# Nanobody mutations against a TrmH family RNA methyltransferase

The target is a TrmH family RNA methyltransferase.

Target sequence: MFSERKFASLPYRKKHQLAGRHLQNLHEKGLQIDDDYRKMETHLTLAPLSSDFESLSDRFHLHMKEGAVSLMEHYYLVKQCDRLSTTPYLPITLYLEDLRSSFNVGSILRTVEAFRLGSVVFSEETPASDHPKVIKTSMGTAKSVPSRVGELSSLPRPWIALETAPTAPSLFTFSFPPTFSLLLGNEARGLKRSTIQQADCLLQIPLCGSKNSLNVASALAIAGAFIKNQLRSD

Starting nanobody: QLQLVESGGGLVQAGGSMRLSCAASRNADFNSIGWHRQAPGKQRELVAKIFTGEPFYADSVKGRFTISRDNTKNTVYLQMNSLKVEDTAVYYCAAFEYSGSGPYWGQGTQVTVSS

Computed backbone of the complex, before any changes:
Amino acid sequence: MFSERKFASLPYRKKHQLAGRHLQNLHEKGLQIDDDYRKMETHLTLAPLSSDFESLSDRFHLHMKEGAVSLMEHYYLVKQCDRLSTTPYLPITLYLEDLRSSFNVGSILRTVEAFRLGSVVFSEETPASDHPKVIKTSMGTAKSVPSRVGELSSLPRPWIALETAPTAPSLFTFSFPPTFSLLLGNEARGLKRSTIQQADCLLQIPLCGSKNSLNVASALAIAGAFIKNQLRSD
Amino acid sequence: QLQLVESGGGLVQAGGSMRLSCAASRNADFNSIGWHRQAPGKQRELVAKIFTGEPFYADSVKGRFTISRDNTKNTVYLQMNSLKVEDTAVYYCAAFEYSGSGPYWGQGTQVTVSS
Repeated sequence: MFSERKFASLPYRKKHQLAGRHLQNLHEKGLQIDDDYRKMETHLTLAPLSSDFESLSDRFHLHMKEGAVSLMEHYYLVKQCDRLSTTPYLPITLYLEDLRSSFNVGSILRTVEAFRLGSVVFSEETPASDHPKVIKTSMGTAKSVPSRVGELSSLPRPWIALETAPTAPSLFTFSFPPTFSLLLGNEARGLKRSTIQQADCLLQIPLCGSKNSLNVASALAIAGAFIKNQLRSD
Repeated sequence: QLQLVESGGGLVQAGGSMRLSCAASRNADFNSIGWHRQAPGKQRELVAKIFTGEPFYADSVKGRFTISRDNTKNTVYLQMNSLKVEDTAVYYCAAFEYSGSGPYWGQGTQVTVSS
């Protein structure tokens, strides 16, 4: 419960941290600027915030800056234009093997929802859809994407391993079957040797630059877009 | 349709050597091609494969078996050295083509290692 007296007694940085978090919560819930925020605004000697998204985004950034909060991309406000989708997910399974980063997992889930790519299976070591940081970084899509924790052996064949392997065929010339499992590996070492050994196909995204690998979430975004376009064109 | 035909199996004494061959019915580039085996009462397991040009081996055969490919004959070989009784199984050739077509399986060849 908001207390104006308690707020007024806080240090300058703490006032801004609370005000920014309050705006973020209102925005994430689709709520209008409330009386509590107007009181915080007055105490911070700020002009009354208008209701448009650009003003809201700029004010949130101001609060985070004045509160000395490190700004990461997932802390930026995004326009809340979400709508209910009825597009079915493709009959594809994505296996996330031992991913370490809840940020990468959340980004992957967001991509899967956006393209309706398929269902997601997490290895036991991977932060899953119920992980608080995954829920946050997925922008809530962790709750809507069909997903489970499961073993590699439960995946439908064929298994297609996406790896950094210069001798593997290019994603861009690959012919995907209508159903398959796509295997994605650990950020540091990729898929386990045993997983690669059991895969039916190996696949790469060819790179031209000085780096020999992509972030796994970026790799999925590229592969997912290509898969969606190829299967839709049939 | 690609067909795979294994040959070279038979009876061998423990400590001996044997070479299996898998001939493909046409010239094909492979995403994966290699060997699986199934011992009596056991599940089929990977032995060795060439995965887009890179060899992979099961731990149980590493250092004893060598997979290789003859570029001119569309044939993949499994050289098996220092054979043990536990290597007794039906050996199957399996492949996926470079562009993703497959799987293709051979009919199998029996390898029996006597003590």

All structures and binding effects here come from computation, not measurement.

## p.Lys49Ala + p.Tyr98His

Problem: What follows from trimming the binder's CDR2 lysine and giving CDR3 a smaller ring?

Solution: The design scores below the starting nanobody, which remains the parent. Neither can be placed reliably on the target, so contacts offer no explanation.

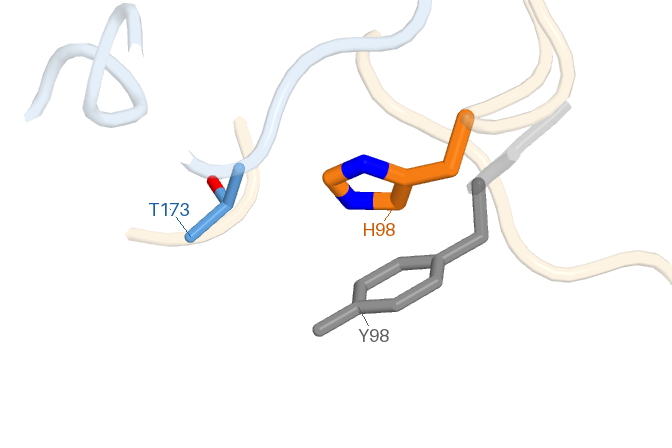
p.Tyr98His near target Thr173, with the parent overlaid on the new pose (old side chain gray, new orange, target blue). Dashes in these pictures mark polar contacts in a single prediction; the text goes by what most predictions agree on, which may be fewer bonds.

## p.Asn31Tyr

Problem: Does an aromatic ring suit position 31 in CDR1?

Solution: It is predicted to impair binding. The binding mode is still uncertain, leaving the cause unknown.

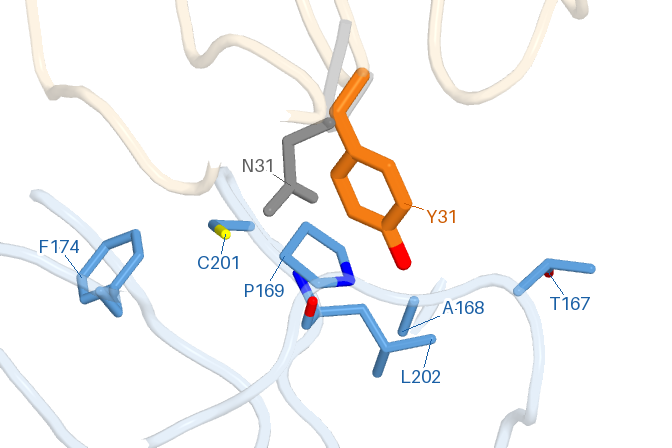
p.Asn31Tyr with target Pro169, Cys201 and Leu202.

## p.Phe51Leu

Problem: What if leucine replaces this CDR2 ring?

Solution: The modelled interface improves greatly, and this design becomes the parent. A well-defined pose appears, with Leu51 against target Cys201 and Leu202. The smaller, branched side chain probably fits this hydrophobic strand better.

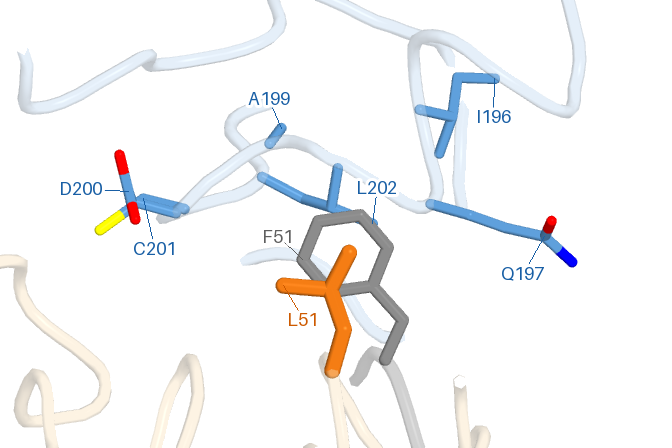
p.Phe51Leu with target Ile196, Cys201 and Leu202.

## p.Phe96Trp + p.Tyr98Asn

Problem: How does CDR3 fare with one ring enlarged and another exchanged for an amide?

Solution: The pair is predicted to be advantageous and is carried forward. Trp96 meets target Pro158, Asp200 and Cys201, as phenylalanine does, but offers a broader surface. Asn98 still touches target Pro169, giving up tyrosine's packing on Ala168 and hydrogen bonds to the Thr167 and Ala168 backbone. Binder Phe56 gains contact with target Arg193. Neither mutation can be credited alone.

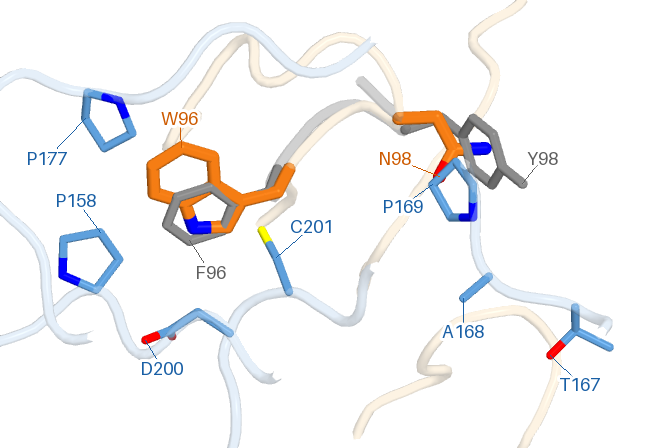
p.Phe96Trp + p.Tyr98Asn with target Pro158, Pro169 and Cys201.

## p.Asn31Ile

Problem: What does a branched hydrocarbon do at this CDR1 position?

Solution: The modelled interface deteriorates. Asn31 rests on target Cys201 and hydrogen-bonds to the Leu202 backbone. Isoleucine cannot form that bond and lies against target Ala168 and Pro169 instead. The binder shifts, gaining some contacts but losing those of Leu51 with target Ile196 and Cys201, which suggests that the amide helps set the pose.

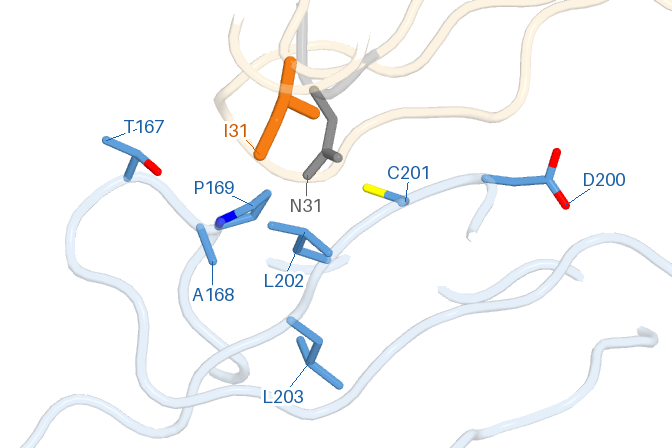
p.Asn31Ile with target Ala168, Pro169, Cys201 and Leu202.

## p.Ser32Lys + p.Leu51Val

Problem: What comes of a long, charged residue in CDR1 and a shorter hydrophobic one in CDR2?

Solution: This design scores far below the parent and has no dependable pose. In the parent, Ser32 hydrogen-bonds to the target's Asp200 backbone, and Leu51 nestles against Ile196, Cys201 and Leu202. Lysine may crowd the first site, or valine may underfill the second.

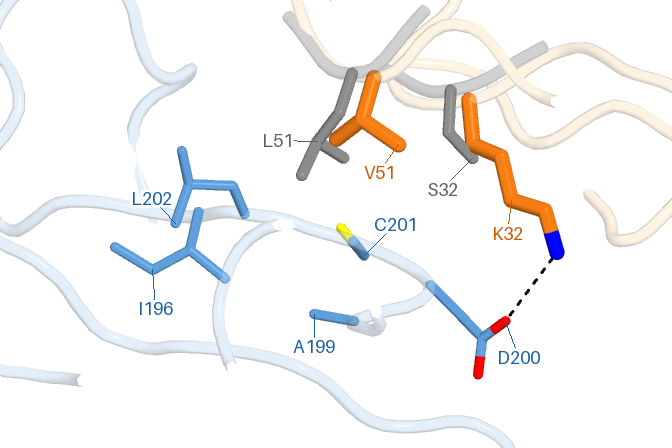
p.Ser32Lys + p.Leu51Val with target Ile196, Asp200 and Leu202.

## p.Ser32Gly

Problem: What happens when this CDR1 side chain is removed?

Solution: Removal is predicted to be highly damaging. The hydrogen bond to the target's Asp200 backbone disappears and the binder moves. Despite new packing elsewhere, its Thr52 loses hold of target Thr167. The serine hydroxyl appears to act as an anchor.

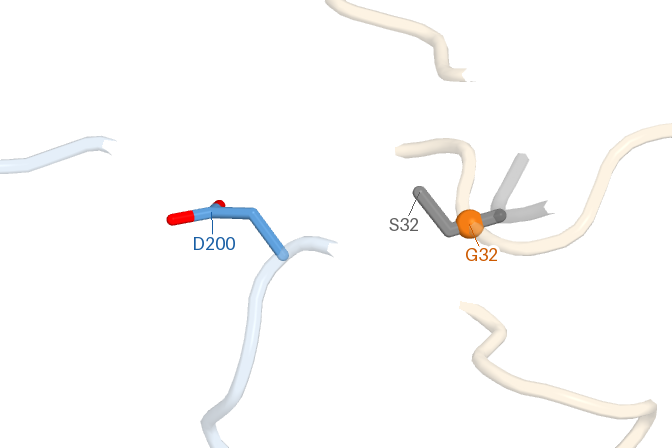
p.Ser32Gly with target Asp200.

## p.Gly100Ile

Problem: How does CDR3 respond to hydrophobic bulk in place of glycine?

Solution: The modelled interface deteriorates sharply. Gly100 only grazes target Phe174 and Ser175, and isoleucine finds no lasting contact. Neighbouring Ser99 loses its backbone-to-backbone hydrogen bond with target Ser175, perhaps because that bond needs a loop shape that glycine allows.

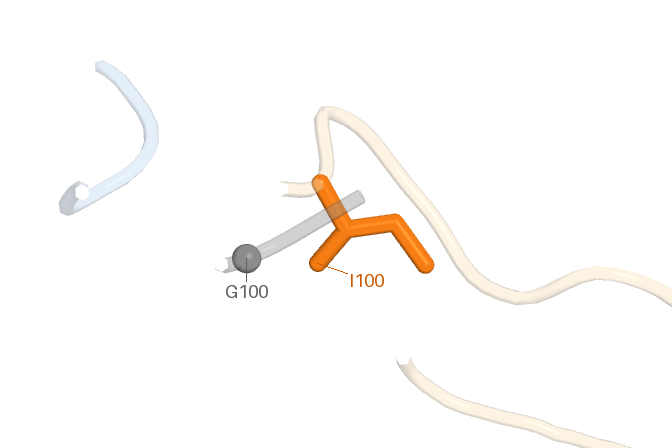
p.Gly100Ile, with the parent overlaid on the new pose and no target residue near enough to draw.

## p.Thr52Val + p.Phe56Asn

Problem: What if CDR2 becomes less polar at one position and more polar at another?

Solution: The design scores above the parent and replaces it. Val52, similar in shape to threonine, keeps the packing on target Thr167, Ala168 and Leu202 without the hydrogen bonds to Thr167. Phe56 leans on target Arg193 and Gln197, whereas Asn56 touches only Gln197 and adds a hydrogen bond to it. Binder Glu54 loses its salt bridge to target Arg193. The new bond may help offset these losses, but the mutations are not tested separately.

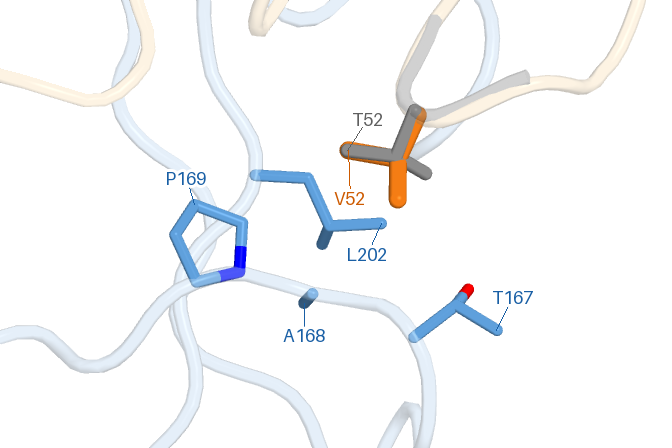
p.Thr52Val with target Thr167, Ala168 and Leu202.

## p.Gly100Val

Problem: Does valine, smaller than isoleucine, suit CDR3 position 100?

Solution: It is predicted to impair binding severely. Valine merely brushes target Ser175, while binder Ser99 and Asn56 lose their hydrogen bonds to target Ser175 and Gln197. Even this side chain seems to disturb the loop.

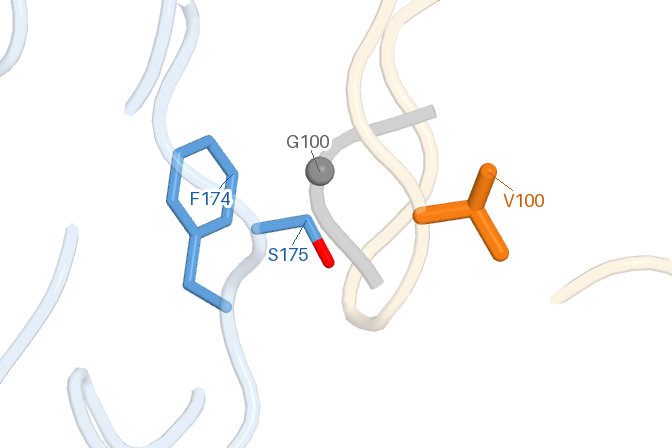
p.Gly100Val with target Phe174 and Ser175.

## p.Asn31Leu + p.Trp96Tyr

Problem: How does leucine in CDR1 combine with a smaller aromatic in CDR3?

Solution: The combination scores far below the parent, and its placement is uncertain. Leucine cannot reproduce Asn31's bond to the target's Leu202 backbone, and tyrosine may cover target Pro158, Asp200 and Cys201 less well. Either could contribute.

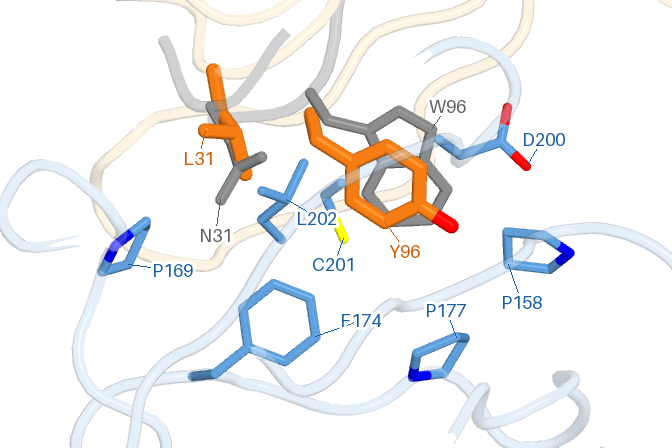
p.Asn31Leu + p.Trp96Tyr with target Pro158, Cys201 and Leu202.

## p.Asn98Leu

Problem: What if this CDR3 amide becomes a hydrocarbon of similar size?

Solution: The swap is predicted to be damaging. Both residues sit against target Pro169, though binder Val52 loses contact with target Ala168. The local contacts do not explain the preference.

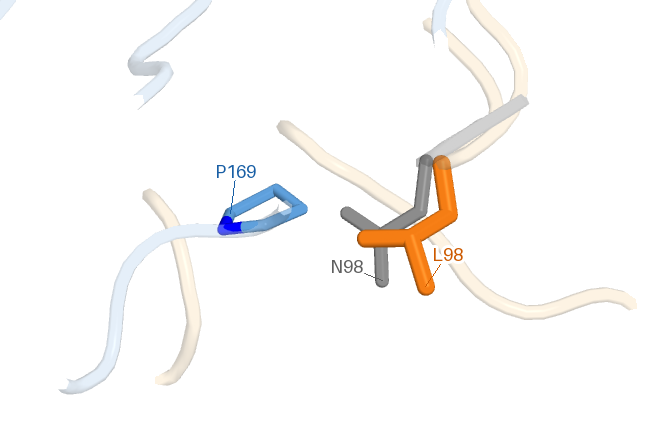
p.Asn98Leu with target Pro169.

## p.Asn31Leu + p.Asn98Tyr

Problem: What results when leucine in CDR1 accompanies a return to tyrosine in CDR3?

Solution: The modelled interface deteriorates drastically, leaving no trustworthy pose. Losing Asn31's bond to target Leu202 is again a plausible cause, but the change beside target Pro169 may also matter.

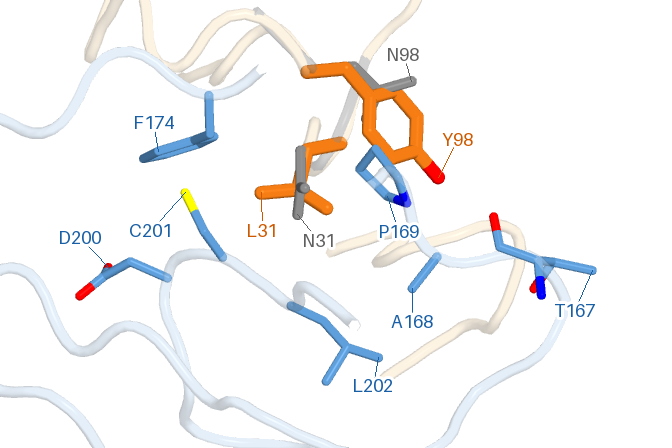
p.Asn31Leu + p.Asn98Tyr overlaid on the parent's pose, with target Pro169, Cys201 and Leu202.

## p.Asn98Tyr + p.Ser99Gly

Problem: How does that same tyrosine fare with glycine next to it?

Solution: Together they are predicted to impair binding greatly. Yet Tyr98 keeps the contact with target Pro169, reaches Ala168 and hydrogen-bonds to the Thr167 backbone, while Gly99 preserves the backbone bond to target Ser175. Contacts do not account for the result, though an extra glycine might make the loop too flexible.

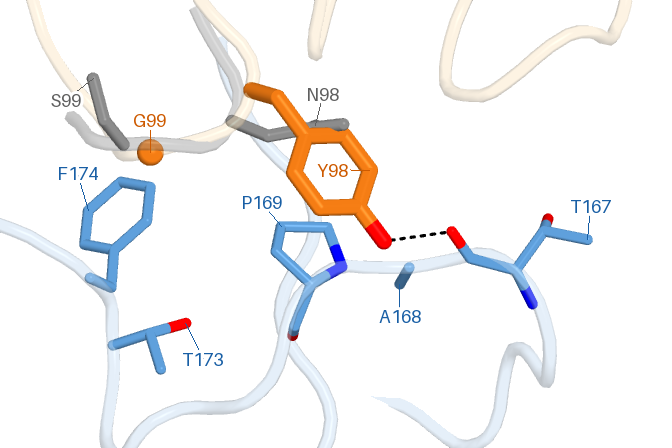
p.Asn98Tyr + p.Ser99Gly with target Thr167, Ala168 and Pro169.

## p.Asn31Glu + p.Gly100Tyr

Problem: What is the effect of a negative charge in CDR1 and an added ring in CDR3?

Solution: The design scores far below the parent and cannot be positioned reliably. Glutamate lacks the amide that bonds to target Leu202, and tyrosine may distort the loop near target Ser175. Their effects cannot be separated.

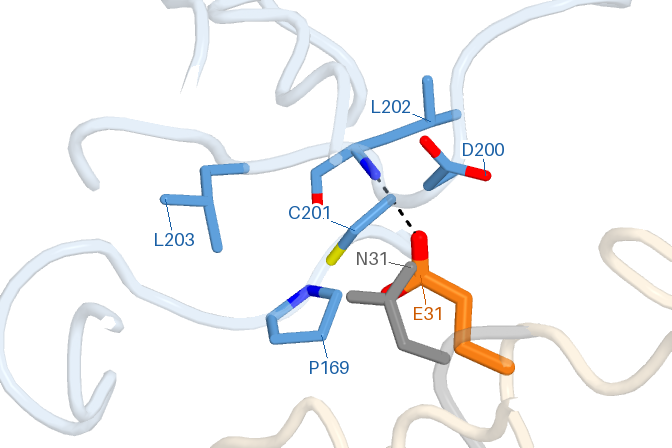
p.Asn31Glu with target Asp200, Cys201 and Leu202.

## p.Gly100His

Problem: Does a polar ring suit CDR3 position 100?

Solution: Histidine is predicted to be very damaging. It scarcely reaches target Ser175, and although binder Trp96 gains contact with target Phe174, the hydrogen bonds to target Ser175 and Gln197 vanish, as does Val52's contact with target Ala168. The resemblance to isoleucine and valine points to bulk or backbone freedom rather than polarity.

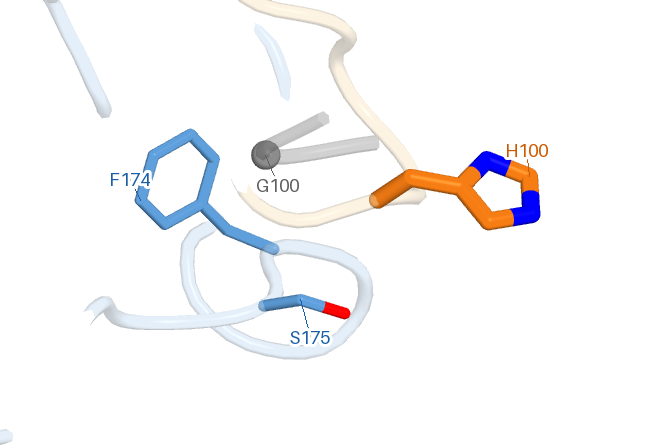
p.Gly100His with target Phe174 and Ser175.

## What this target wants from a binder

The best design carries p.Phe51Leu + p.Thr52Val + p.Phe56Asn + p.Phe96Trp + p.Tyr98Asn. It scores far above the start and has a confidently modelled interface.

Final nanobody: QLQLVESGGGLVQAGGSMRLSCAASRNADFNSIGWHRQAPGKQRELVAKILVGEPNYADSVKGRFTISRDNTKNTVYLQMNSLKVEDTAVYYCAAWENSGSGPYWGQGTQVTVSS

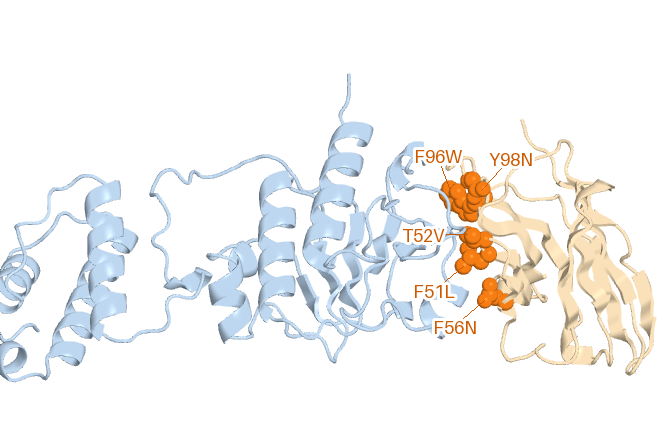
The final complex, with the target pale blue, the binder pale orange and side chains that differ from the start as orange spheres.

The predictions favor hydrophobic packing around the target strand bearing Cys201 and Leu202. Leucine at binder position 51 has the clearest support. Aliphatic Val52 and aromatic Trp96 extend the packing, although each enters alongside another mutation.

They also favor hydrogen bonds to the target's backbone: from the binder's Asn31 amide to Leu202, its Ser32 hydroxyl to Asp200, its Lys49 amine to Gln197 and Ala199, and its Ser99 backbone to Ser175. Compact amides at binder positions 56 and 98 meet target Gln197 and Pro169.

In the binder, the predictions argue against hydrophobic replacements for Asn31, removing the Ser32 side chain, phenylalanine at 51 and leucine at 98. They strongly favor keeping Gly100, even though it hardly touches the target.